User: The target is N-(5'-phosphoribosyl)anthranilate isomerase from Bacillaceae: MTVPKLKLCGLHSLDDVVTVAESSADYAGFVMAESRRRVSPETVKIWLDTCPLPGKKIAVLFVNAPLEEIKRAVEIVNPDIIQLHGDETVRDLENIKKTTGREIWKAVPHDTKTLEKMKQYEAADGFIVDAKVKGARGGTGQQFDWSHVPGYVSFGKEHGIPVLIAGGVNPGNAGELVSFHPWGVDVSSGIEKEGKKDKSLVMEMEKRLNSNENHVSR
The starting minibinder is: MFLSSSDRSRTRRRLRVALRLVRYMARHPLPGTPEVFEELFEIFKEVFREGVDPEDRREAREALEALLQARKNDPDFPPRYVEKLEALIRYL

The two are predicted to dock like this:
């Protein structure tokens, strides 16, 4: 009997950090790649020193970043997880893991080759399966066909590693996703209002993720 | 200006966030991040436009005065932020 793990990603203000601190989320994510949500390692350090997140793991997200940029962010922020959301190769991932000593989560787009790709990343400590959108890399707010989620859950169980489902997750569709029993969900825009993490939407997300534990409703 | 119950809650939350940042800055050097200062000043600007009760206003003044005292003679603290702090304190 397991409630899915909750990752809230794309925190980009002190208000966002406070919202997540007040939540039951298991992971807090910060984007350090080009994005409207991009934040510097120095800013994140100030926010986390101002508003610690006890009991939550910190993830920092990169897209095809040079190793030296990743090392610098690790030195400043001291994150638990490095999320690689670009075209990083198996060798890139191995080198980043060896050099930083951190858990590495690899984001992969959902498509017919996703499981084959995941198998190639033997050194990955976790995966985020995200919706594929024409001309964009994940994080677009669209969902993929979740009838494929059980295959990703089985992969995670077989290999003993986290596999999170991302892409378009929000309080309105979370109940459907929970019915496939994901290990965890990764939410960004789906709990935002006017570009900021919204406490009411986070609370509703938490309720939807817990609904399967007490009384299942559709 | 009269705020709804929901608006007053949001205003107080934002003030709490700003005060935590002010107190942090009073105790710690800031590693060259003018964006954090601009975030701080925007929060205060918005909160005071929406209105705060006298006790919250007093708490804000005290926290800003402590920050000013800690940093006004700090050579690594930009002079224009000293001026902005002084202006905020006079406004309160």
């Amino acid at each position: 009997m397991t409630v899915p793990k909750l990752k809230l990603c794309g925190l980009h203000s002190l208000d966002d950090v406070v919202t997540v601190a007040e939540s039951s989320a298991d992971y807090a994510g910060f984007v350090m790649a080009e994005s409207r949500r991009r934040v510097s390692p120095e800013t994140v350090k100030i926010w986390l020193d101002t508003c610690p997140l006890p009991g939550k793991k910190i993830a920092v997200l990169f897209v095809n970043a040079p190793l030296e940029e990743i090392k610098r962010a690790v030195e400043i922020v001291n994150p638990d997880i490095i999320q690689l959301h670009g075209d990083e190769t198996v060798r890139d991932l191995e080198n980043i893991k060896k050099t930083t000593g951190r858990e590495i989560w690899k984001a992969v787009p959902h498509d017919t080759k996703t499981l084959e790709k995941m198998k190639q990343y033997e050194a990955a400590d976790g995966f985020i399966v995200d919706a594929k959108v024409k001309g964009a890399r994940g994080g677009t707010g669209q969902q993929f066909d979740w009838s494929h989620v059980p295959g990703y859950v089985s992969f995670g169980k077989e290999h003993g590693i986290p596999v999170l489902i991302a892409g378009g997750v929000n309080p309105g569709n979370a109940g459907e996703l929970v019915s496939f029993h994901p290990w965890g969900v990764d939410v960004s825009s789906g709990i935002e209002k006017e570009g900021k993490k919204d406490k009411s939407l986070v609370m509703e997300m938490e309720k939807r993720l817990n609904s399967n534990e007490n009384h299942v409703s559709r | 200006m009269f705020l709804s119950s929901s608006d007053r809650s949001r205003t107080r939350r934002r003030l709490r966030v700003a005060l935590r940042l002010v107190r942090y800055m009073a105790r710690h050097p800031l590693p060259g991040t003018p964006e954090v200062f601009e975030e701080l000043f925007e929060i205060f600007k918005e909160v005071f436009r929406e209105g705060v009760d006298p006790e919250d206003r007093r708490e804000a003044r005290e926290a800003l005065e402590a920050l000013l005292q800690a940093r006004k003679n700090d050579p690594d603290f930009p002079p224009r932020y000293v001026e902005k702090l002084e202006a905020l304190i006079r406004y309160l």
Where does it sit?

Reply: Its first two helices cover the target's hydrophobic L14, V18, I46 and W47, bordered by polar residues including D15, E22, D49 and T50. Every structure and binding outcome here is a prediction, with no measurement behind it.

User: What happens with binder edits V17->E and L21->T in helix 1, plus E39->M in helix 2?

Reply: The variant is predicted to bind worse, in a different pose. Position 17 leaves target L14 and V18 for hydrogen bonds with S40 and T43. Binder T21 bonds to target W47, but M39 loses glutamate's bonds to W47 and the L14 backbone. No single edit can be blamed.

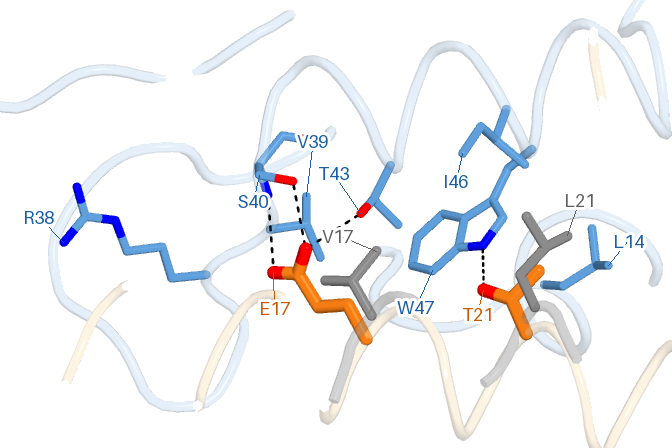
V17->E and L21->T near target L14, S40, T43 and W47, with old side chains gray, new ones orange and target residues blue. Each close-up shows one of several predicted models, with close polar atoms joined by dashes; a bond that most other predictions lack is treated as absent in the text.

User: And S9->R in helix 1?

Reply: Predicted binding is about the same. Neither side chain holds a lasting target contact, so the starting design stays.

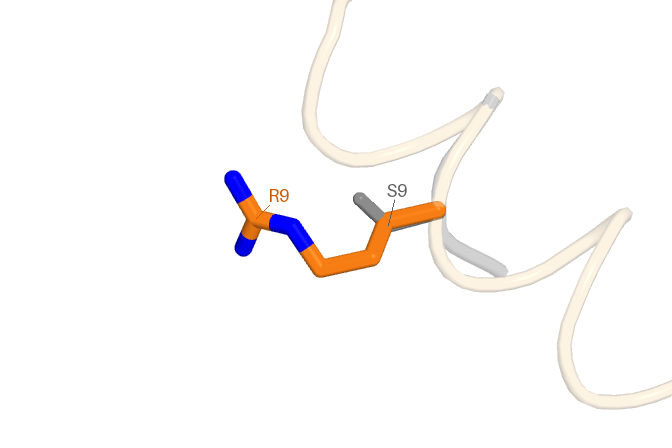
S9->R, with no target residue close enough to draw.

User: What about L21->Y, Y24->F and E39->K?

Reply: This is expected to be a much weaker binder, with no reliable placement. Phenylalanine lacks the hydroxyl that bonds to target D49, and lysine reverses the charge at binder position 39. Either could contribute.

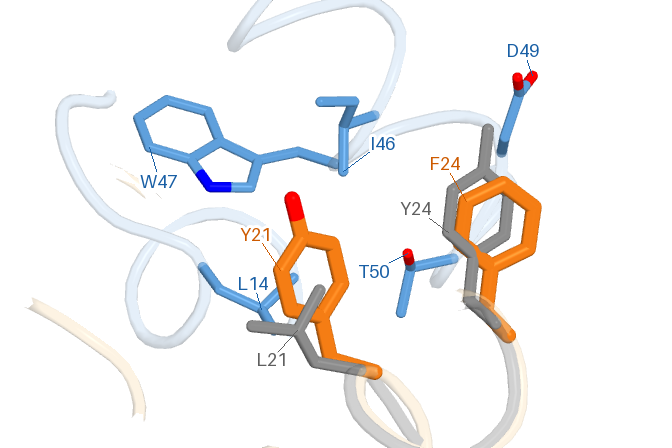
Y24->F and L21->Y on the earlier pose, near target I46, D49 and T50.

User: How does R14->Q in helix 1 fare with V36->A and E39->H in helix 2?

Reply: It is predicted to bind far worse, and its pose is uncertain. The edits remove the charge paired with target D15, shrink a side chain touching I46 and replace the acid beside L14.

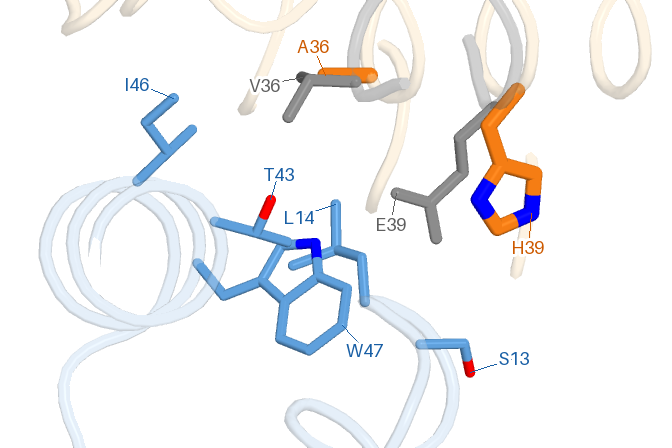
E39->H and V36->A on the earlier pose, near target L14, I46 and W47.

User: And R13->I, R20->Q and Y24->K, all in helix 1?

Reply: They make for a weaker predicted binder. Binder I13 rests against target E22 and K24 pairs with D49. However, position 24 leaves target I46, and Q20 loses arginine's bond to the T50 backbone. These losses may outweigh the gains.

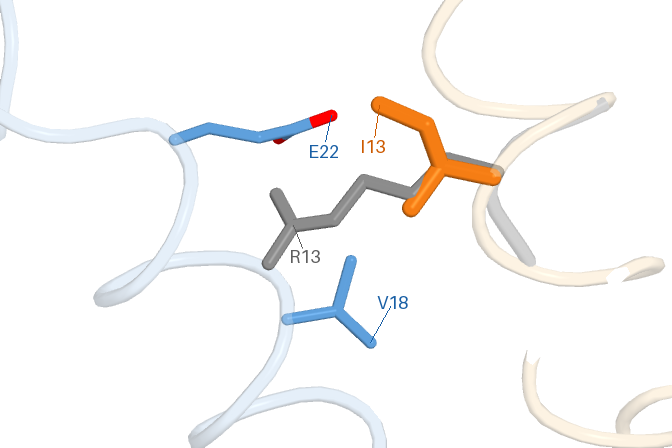
R13->I beside target V18 and E22.

User: What does P31->I do in the loop after helix 1?

Reply: Expected binding is essentially unchanged, and the edit is dropped. Proline's contact with target I46 disappears while binder T33 gains a bond to target T43, so that proline contact seems dispensable.

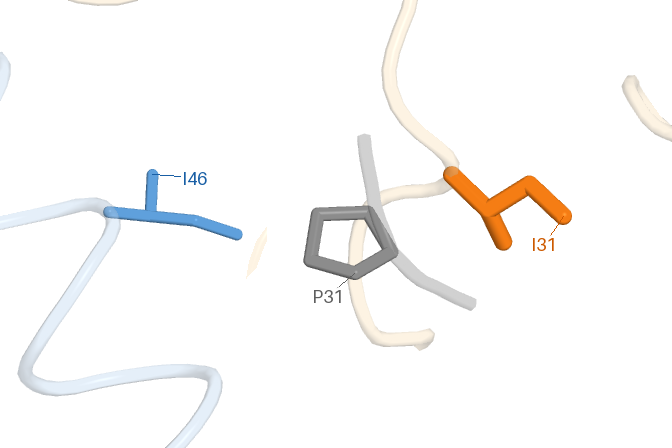
P31->I near target I46.

User: And E39->L alone?

Reply: The design is predicted to bind far worse, with no trustworthy pose. Leucine cannot make glutamate's hydrogen bonds to target W47 and the L14 backbone. This position apparently needs polar chemistry despite its hydrophobic neighbors.

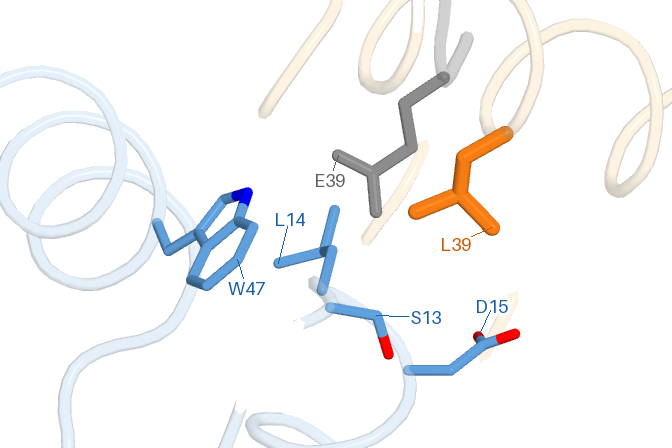
E39->L near target S13, L14, D15 and W47.

User: What about T33->E in helix 2?

Reply: This is expected to be a stronger binder and becomes the best design so far. Threonine touches target I46, whereas glutamate hydrogen-bonds to S40, its backbone and T43, plausibly anchoring this polar edge. Binder E39 also trades its bond to target W47 for one to the D15 backbone.

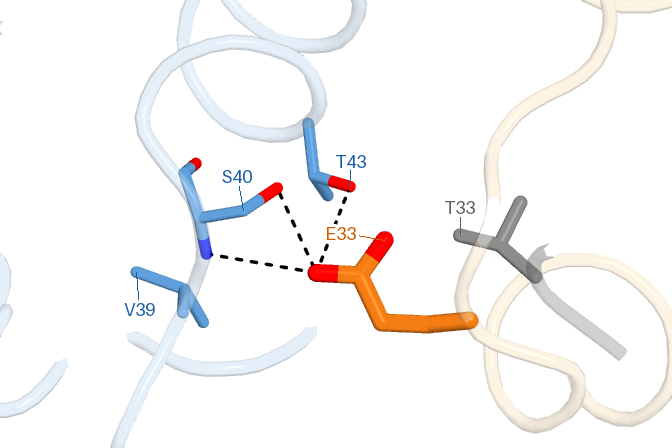
T33->E beside target V39, S40 and T43.

User: From there, what do R13->D, L21->F and E33->Q do?

Reply: The variant is predicted to bind much worse and has no dependable pose. Aspartate may repel target E22, phenylalanine may crowd T50, and glutamine removes the charge facing S40 and T43.

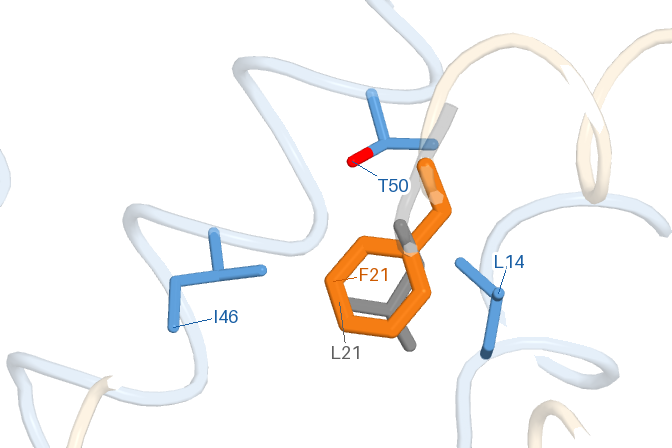
L21->F near target L14, I46 and T50.

User: And S5->P, R10->F and Y24->R in helix 1?

Reply: Together they are predicted to bind better, and all carry forward. Binder F10 gives up arginine's polar bonds with target T19 and E22 to lie across V18, T19, E22 and K199. Where tyrosine touches target I46, R24 bonds to its backbone and T50 and pairs with D49. Either could explain the gain, while position 5 makes no steady contact. Binder E35 also takes over from E33 at target T43.

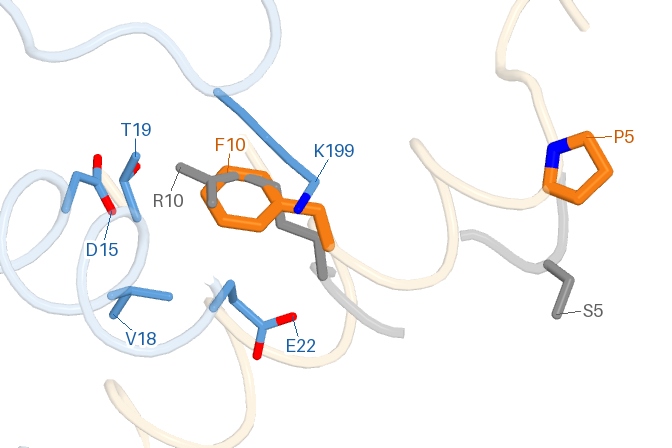
R10->F and S5->P, with target V18, T19, E22 and K199.

User: What about R20->N and E39->L, with I43->M in helix 2?

Reply: A far weaker binder is expected, in an altered pose. Binder N20 loses the bond to target T50's backbone, L39 replaces hydrogen bonds with nonpolar contacts, and M43 moves from target L14 and D15 to V18. The result fits that of E39->L alone.

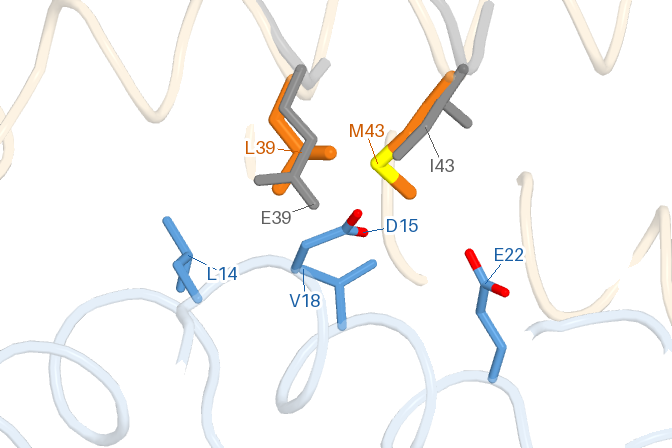
E39->L and I43->M near target L14, D15 and V18.

User: And R20->L, L21->F and E33->A?

Reply: This combination is predicted to bind far worse, with no clear placement. Leucine cannot keep arginine's bond to target T50, and phenylalanine may be too bulky beside I46. Binder E33 only grazes the target by now, so its loss seems a less likely cause.

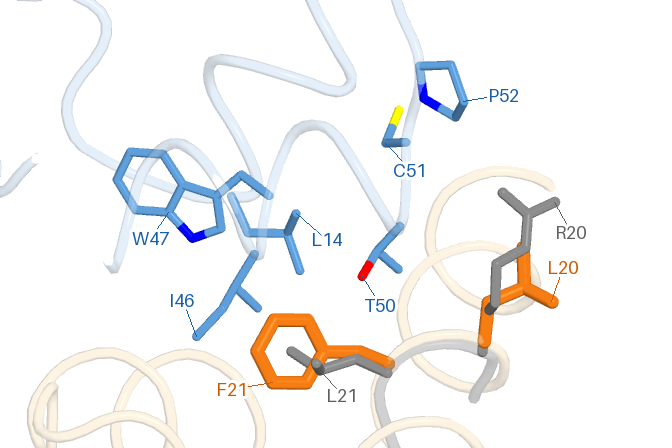
L21->F and R20->L near target I46, W47 and T50.

User: How about E39->D, with N73->G in a loop and R80->E in helix 4?

Reply: The result is expected to be a stronger binder, and is now the best design so far. The shorter acid leaves target W47, keeps the L14 backbone bond and adds a hydrogen bond to S13. Elsewhere, binder S6 bonds to target K199, and binder E46 pairs with K196. Positions 73 and 80 have no steady target contact, making D39 the likeliest contributor, though this round does not isolate it.

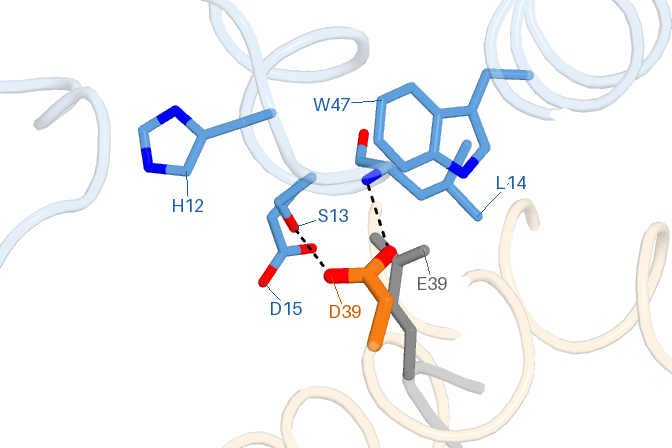
E39->D near target S13, L14 and W47.

User: And D39->Q?

Reply: It is predicted to bind worse. Glutamine bonds to the backbone of target H12 and L14 but loses the hydrogen bond to S13. L14 begins a helix, where exposed backbone NH groups often favor a negative charge, which may explain the preference for an acid.

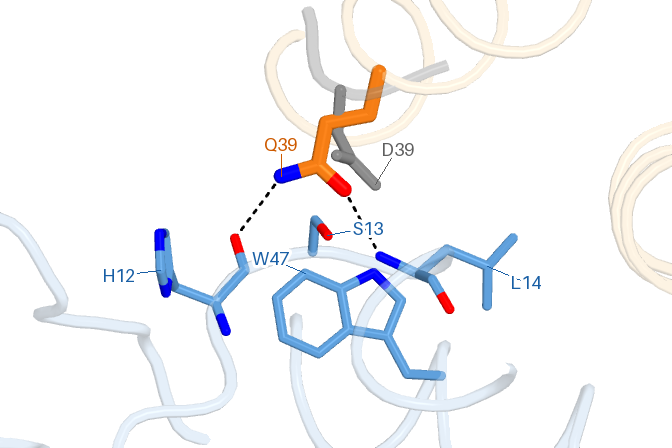
D39->Q near target H12, S13 and L14.

User: What of R13->F, with R71->L in helix 3 and Y91->A in helix 4?

Reply: Expect a much weaker binder. Binder F13 touches target V18, A21 and E22 but forfeits arginine's salt bridge with E22, and binder S6 lets go of target K199. Positions 71 and 91 lack steady target contacts, though those edits could disturb the binder's fold.

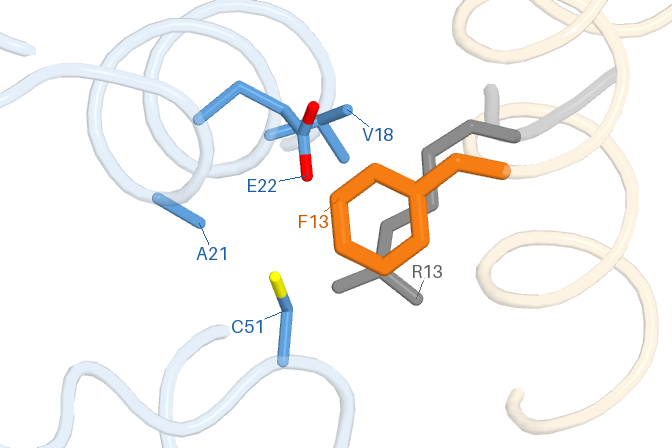
R13->F beside target V18, A21 and E22.

User: Which design is best overall?

Reply: The one carrying S5->P, R10->F, Y24->R, T33->E, E39->D, N73->G and R80->E. It is predicted to bind far better than the start, with a confidently modelled interface: MFLSPSDRSFTRRRLRVALRLVRRMARHPLPGEPEVFEDLFEIFKEVFREGVDPEDRREAREALEALLQARKGDPDFPPEYVEKLEALIRYL

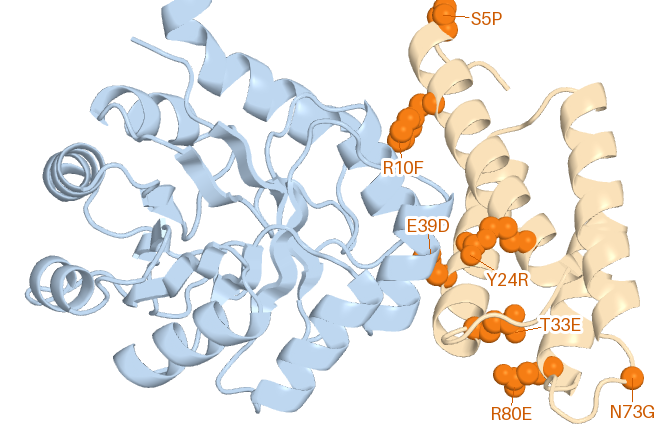
The final complex, with the target pale blue, the binder pale orange and changed side chains as orange spheres.

User: So what does this target want from a binder?

Reply: The predictions most clearly favor an acid at binder position 39, with aspartate in the best design, facing target S13 and the L14 backbone. They also favor a glutamate reaching target S40 and T43, first from binder position 33 and later from 35.

Nonpolar binder residues F10, V17, L21, L30, V36 and I43 cover the patch around target L14, V18 and I46. At the rim, binder R13 and R14 pair with target E22 and D15, R20 and R24 bond around T50, and binder S6 and E46 meet target K199 and K196.

The predictions argue against leucine or glutamine at position 39. Aromatic rings at 21 and replacing arginine at 13, 14 or 20 also look unfavorable, though that evidence comes only from combined edits.